# Design review: a minibinder against a Micromonosporaceae nucleotidyltransferase

The binder covered a largely nonpolar patch on a nucleotidyltransferase from Micromonosporaceae. Helices of the target supplied leucines, a lysine and a glycine, a strand added another leucine, and the adjoining loop presented a phenylalanine beside an aspartate.

Target sequence: MTSFLEHPGFKLLLGLGLSPEGFAVAGSGPLFARGWITDPGDVDVIARGATWDQVRELGQVDDAPFSRVKRVLLFDGQIEVLDGWFPEIWDVDGLIDDSDVIEGVRFVRLAVIAQTKKLLRRPRDELHLKVLAAHGWVG

Starting binder, 66 residues: GFSKLSEKEKDRVIERIIEKVEDPKVRKQLRKYPRALQVVYLAVHFGENNEEIREAYRDAFGEDRQ

In the starting design, Leu37, Val40, Tyr41 and Val44 of the binder's third helix lay against this patch. Binder Tyr33 reached it from the preceding loop, and Tyr57 and Phe61 from helix 4. All structures and effects on binding described here were computed predictions, and none was measured. Each mutant was made from, and compared with, the best design so far, called the baseline.

## 1. V40Q

Predicted binding strength for the V40Q mutant was far lower than for the baseline. Binder Val40, in helix 3, had rested against target Gly15, Leu16 and Phe75, whereas the glutamine mutant could not be placed on the target with confidence. A longer side chain ending in an amide was probably a poor match for a close, nonpolar site. Valine stayed.

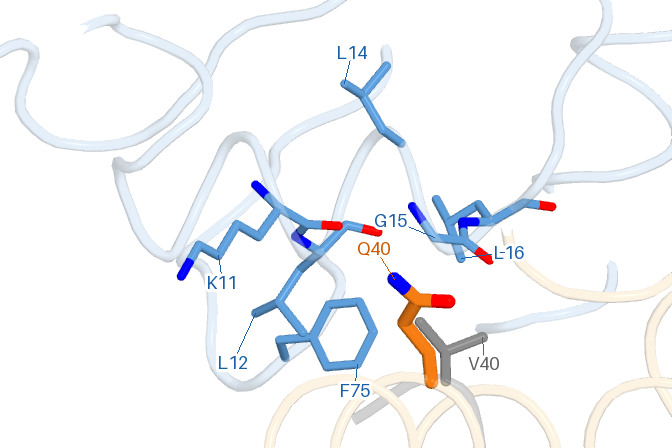
V40Q laid onto the earlier design's pose, with the old side chain in gray, the new one in orange and target residues, including Gly15, Leu16 and Phe75, in blue. These views use one predicted model apiece and draw its polar contacts as dashes; some don't hold up in repeat predictions, and the text doesn't count them.

## 2. V40Y

The computed verdict on V40Y was a large loss. The valine's contacts with target Gly15, Leu16 and Phe75 again gave way to an uncertain binding arrangement. Tyrosine offers plenty of nonpolar surface, so the likelier problem was its bulk, which could have held helix 3 away from the target. The mutation was dropped.

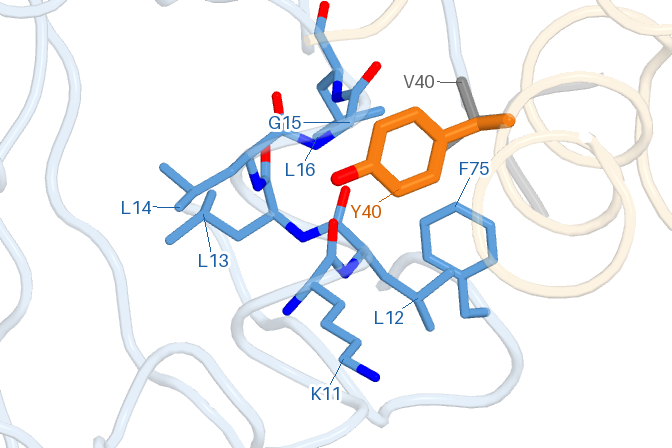
V40Y superimposed on the earlier design's pose, near target Leu12, Gly15, Leu16 and Phe75.

## 3. Y33M

Once Y33M was introduced, the modelled interaction weakened. From its loop, binder Tyr33 had lain against target Phe75 and Asp76 and formed a hydrogen bond to the aspartate. With methionine, no reliable pose emerged. This flexible side chain has neither a flat ring nor a hydroxyl, and either absence might have mattered. The baseline kept tyrosine.

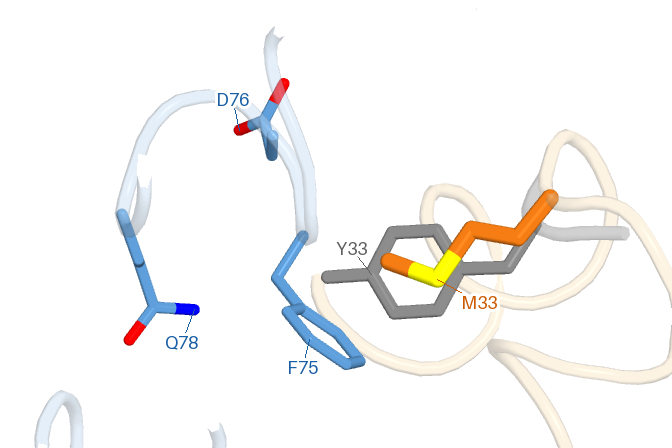
Y33M beside target Phe75, Asp76 and Gln78.

## 4. Y33F

The Y33F mutant was predicted to bind less strongly than the baseline. Phenylalanine preserved the packing against target Phe75 and Asp76, but without the hydroxyl it could not hydrogen-bond to the carboxylate. Binder Gln29 picked up a hydrogen bond to Asp76, which evidently did not compensate. The result suggested that the tyrosine's hydroxyl had value beyond its ring, and Y33F was set aside.

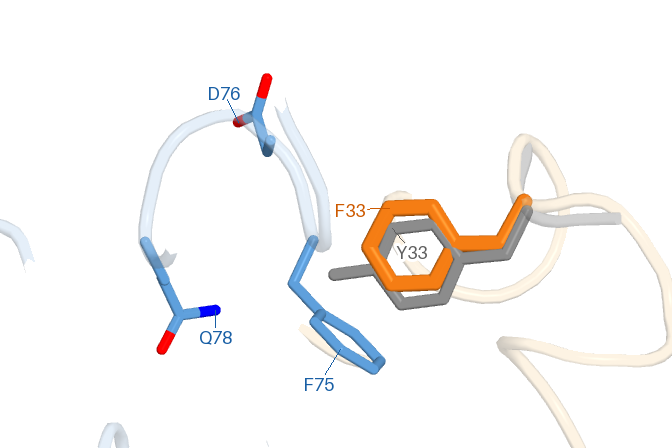
Y33F with target Phe75, Asp76 and Gln78.

## 5. L37F

For L37F, the prediction was a large loss. Binder Leu37, in helix 3, had nestled among target Leu58, Leu74 and Phe75, and the mutant's position on the target was left in doubt. Both side chains are hydrophobic, so shape was the probable cause: a broad, rigid ring may not have fitted where the branched leucine did. Leucine was retained.

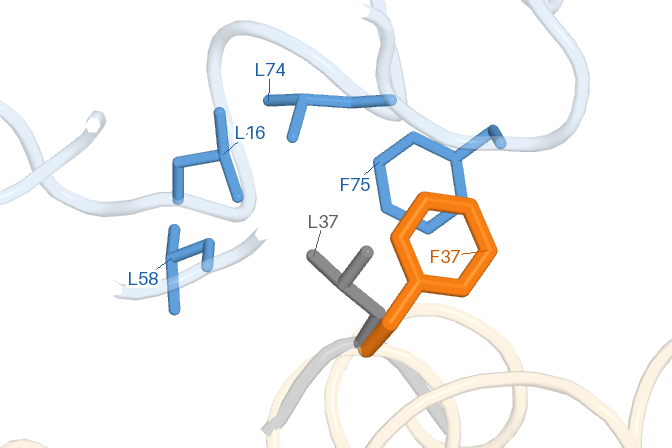
L37F laid onto the earlier design's pose, among target Leu16, Leu58, Leu74 and Phe75.

## 6. V40L

With V40L in place, the predicted interaction weakened sharply. Valine had fitted against target Gly15, Leu16 and Phe75, but leucine yielded no trustworthy model of the complex and was rejected. Leucine is nonpolar and only one carbon larger, so limited room became the simplest explanation for all three replacements of binder Val40. Glycine lets a partner helix approach closely, which may have left little space here.

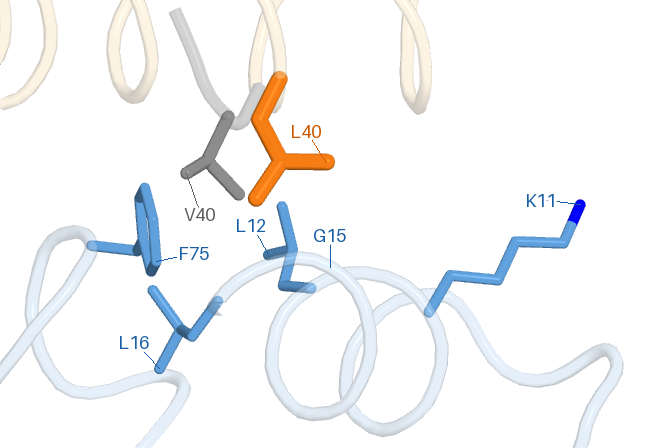
V40L near target Leu12, Gly15, Leu16 and Phe75.

## 7. Q29S

Computed binding strength for Q29S was higher than for the baseline. Binder Gln29, in helix 2, had only grazed target Asp76, while serine formed a hydrogen bond to it. A short side chain gives up less freedom than glutamine when fixed in place, which may have made serine the better donor to this carboxylate. Q29S became the baseline.

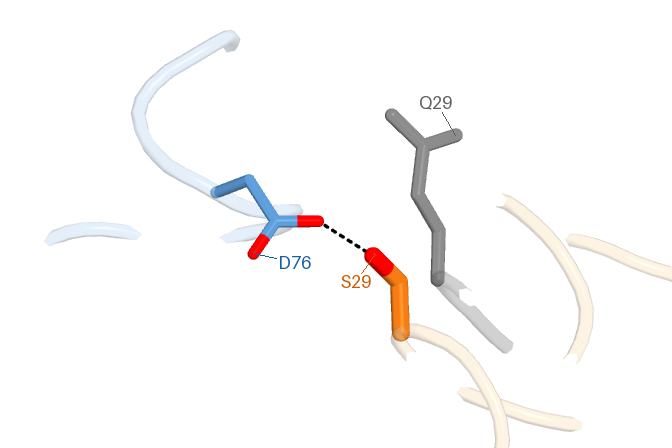
Q29S next to target Asp76.

## 8. A36K

The modelled verdict on A36K was a gain. Binder Ala36, in helix 3, had scarcely reached target Leu58, and lysine packed against it. The methylene groups of lysine can cover a nonpolar surface while its charged tip stays in water, a plausible advantage at the edge of a hydrophobic patch. The baseline became Q29S/A36K.

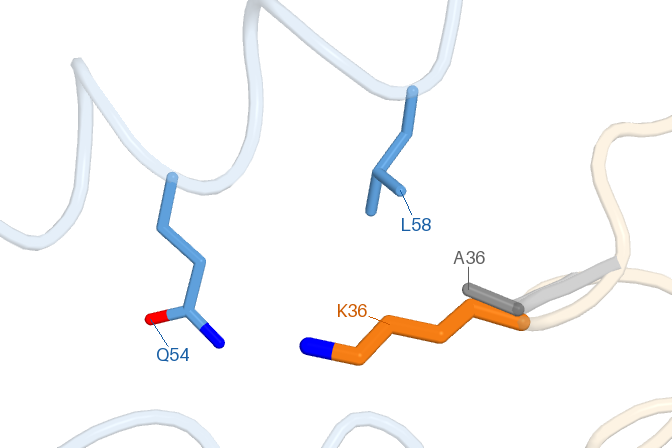
A36K with target Gln54 and Leu58.

## 9. L37V

Once L37V was introduced, the predicted interaction weakened. Valine still met target Leu58 and Phe75 but no longer reached Leu74. Binder Tyr33 also changed partners, giving up its packing and hydrogen bond with target Asp76 for contact with Leu74 and a hydrogen bond to the Phe75 backbone. Taken with L37F, this suggested a site sized for leucine, which valine underfilled and phenylalanine crowded. The mutation was not kept.

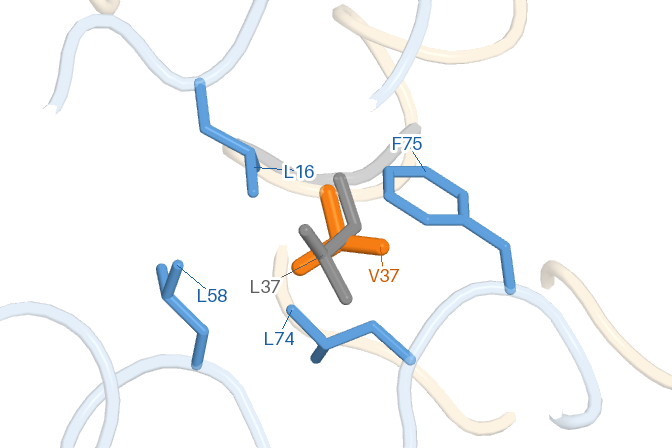
L37V among target Leu16, Leu58, Leu74 and Phe75.

## 10. Y33T

Expected binding strength for Y33T fell far below that of the baseline. Tyrosine had engaged target Phe75 and Asp76, while threonine made no consistent contact with the target. Threonine has a hydroxyl too, but it presumably sat too near the binder's backbone to reach the aspartate, and there was no ring to provide packing. Tyrosine remained.

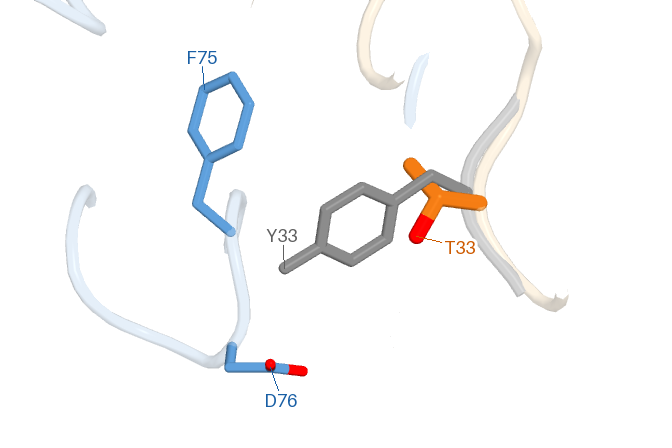
Y33T with target Phe75 and Asp76.

## 11. I17T

I17T came out as a predicted loss and was discarded. Neither isoleucine nor threonine at this position in binder helix 1 made steady contact with the target, so the contacts did not explain the result. One possibility was that a smaller, polar residue supported the binder's own fold less well.

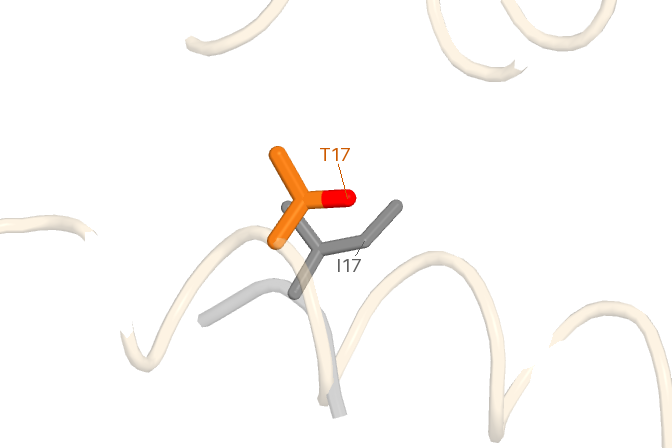
I17T, with no target residue close enough to be drawn.

## 12. E63R

With E63R introduced, the modelled interaction strengthened. Binder Glu63, in the loop after helix 4, had no lasting partner on the target, whereas arginine formed a hydrogen bond to the backbone of target Gly17. Arginine is long and can donate to a backbone carbonyl, which a charged glutamate cannot, although the reversal of charge might also have contributed. The baseline became Q29S/A36K/E63R.

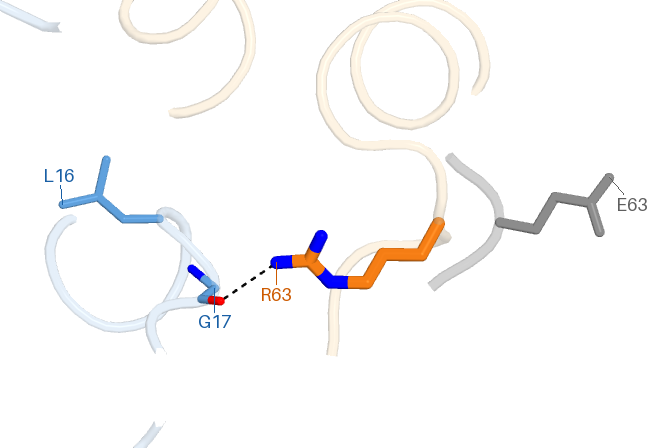
E63R near target Leu16 and Gly17.

## 13. F46Y

Predicted binding strength for F46Y was about level with the baseline. Although binder position 46 belonged to helix 3, neither ring made persistent contact with the target. The added hydroxyl apparently had little to gain or disturb there, and phenylalanine was kept.

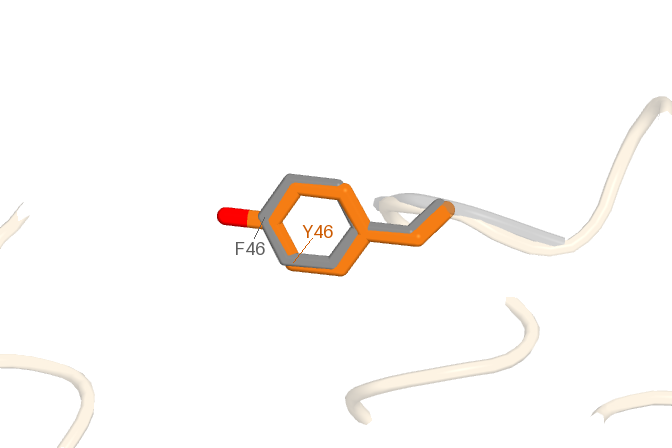
F46Y, with no target residue near enough to appear.

## 14. V44D

The computed verdict on V44D was roughly neutral. Binder Val44, in helix 3, had touched target Lys11 and Leu12, and aspartate kept only the lysine contact. Elsewhere, binder Tyr41 lost contact with target Phe75, while binder Arg63 gained a hydrogen bond to the backbone of target Leu16 and packing against Gly17. Those gains, or a favorable charge near Lys11, may have offset the lost nonpolar contacts. The baseline was unchanged.

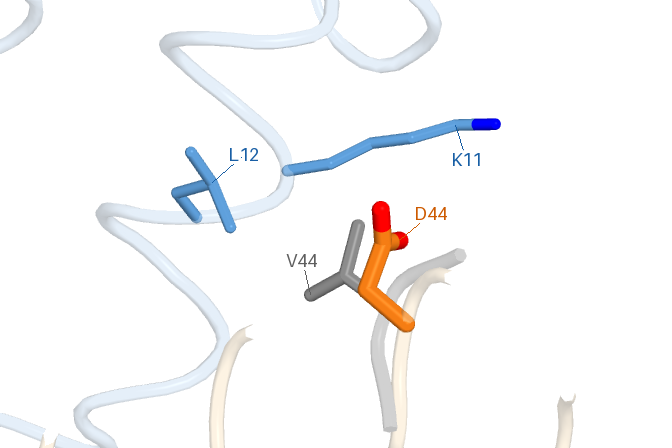
V44D beside target Lys11 and Leu12.

## 15. R65F

Once R65F was introduced, the predicted interaction strengthened. In the binder's C-terminal loop, arginine and phenylalanine alike only brushed target Gly15, and binder Arg63 lost its hydrogen bond to the backbone of target Gly17. The contacts therefore did not account for the gain, which also suggested that the Arg63 bond was dispensable in this design. R65F joined the baseline.

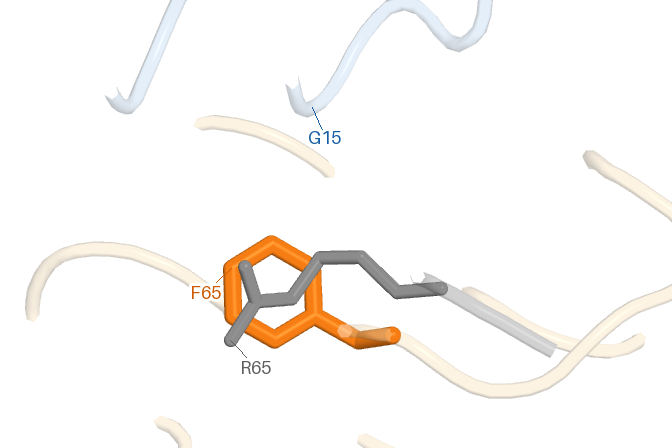
R65F near target Gly15.

## 16. Y33L

Modelled binding strength for Y33L was far lower than for the baseline. Leucine held on to target Phe75 but lost all contact with Asp76. Packing also disappeared between binder Pro34 and target Leu58, binder Val40 and target Leu12, and binder Phe61 and target Leu16. Binder Arg63 gained backbone hydrogen bonds to target Leu16 and Gly17, along with packing against Gly17, without rescuing the mutant. Such widespread changes suggested that Tyr33 helped seat the whole binder, and it was retained.

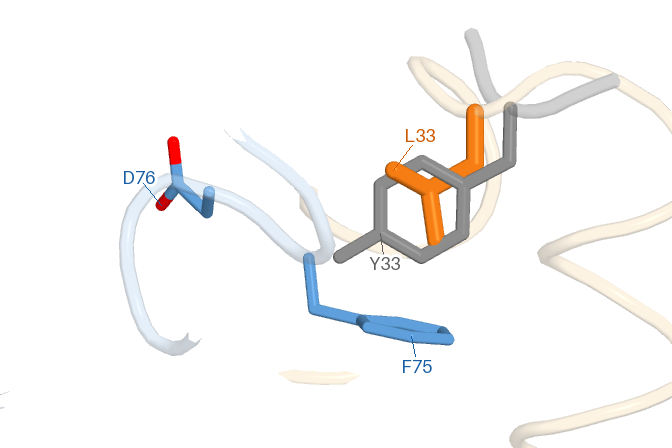
Y33L beside target Phe75 and Asp76.

## 17. V44L

For V44L, the predicted verdict was a large loss. Leucine contacted target Lys11 and Leu12 as valine had, while binder Tyr41 lost its packing against target Phe75. The roughly neutral V44D mutant had lost that same contact, so this alone could not explain the drop. Leucine's greater bulk may have disturbed the seating of helix 3 in a way that aspartate did not. Valine stayed.

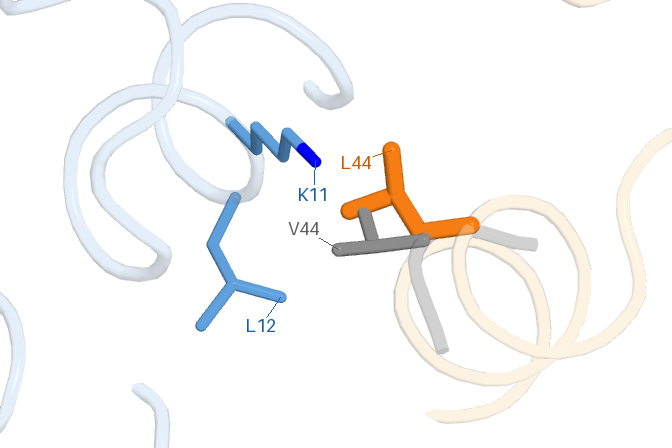
V44L with target Lys11 and Leu12.

## The best design

The best design was Q29S/A36K/E63R/R65F. Its predicted binding ranked far above that of the starting design, and its interface was modelled with confidence.

Final sequence: GFSKLSEKEKDRVIERIIEKVEDPKVRKSLRKYPRKLQVVYLAVHFGENNEEIREAYRDAFGRDFQ

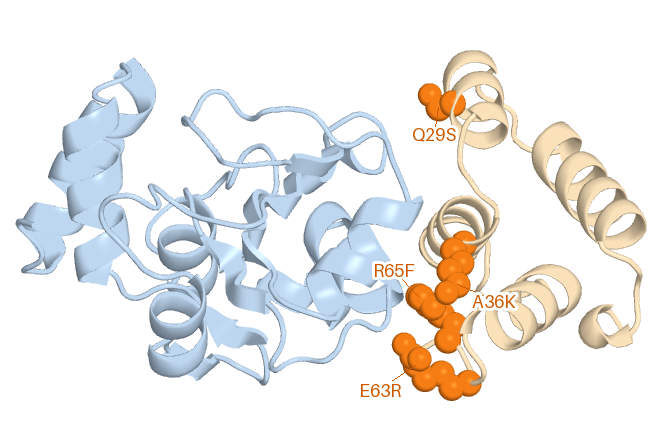
The whole final complex, with the target in pale blue, the binder in pale orange and the side chains that differ from the start as orange spheres.

## What this target wants from a binder

The predictions favored a closely fitted nonpolar face on binder helix 3. Position 37 did best as leucine, spanning target Leu58, Leu74 and Phe75, and position 40 as a compact valine against target Leu12, Gly15, Leu16 and Phe75. Position 44 accepted valine or aspartate. At binder position 33, tyrosine outranked every replacement, probably because it combined a ring for target Phe75 with a hydroxyl that reached Asp76. Binder Tyr41 and Phe61 added nonpolar packing, and Tyr57 hydrogen-bonded to the backbone of target Gly15, but these positions were not varied.

The predicted gains lay around that core: a short hydrogen-bond donor at binder position 29 for target Asp76, and a long side chain at position 36 to cover target Leu58. Binder Arg63 and Phe65 were also favored, for less certain reasons. The predictions argued against larger side chains at binder positions 37, 40 and 44, a shorter one at 37, the loss of the ring or hydroxyl at 33, and threonine in place of Ile17, even though that residue lay away from the interface.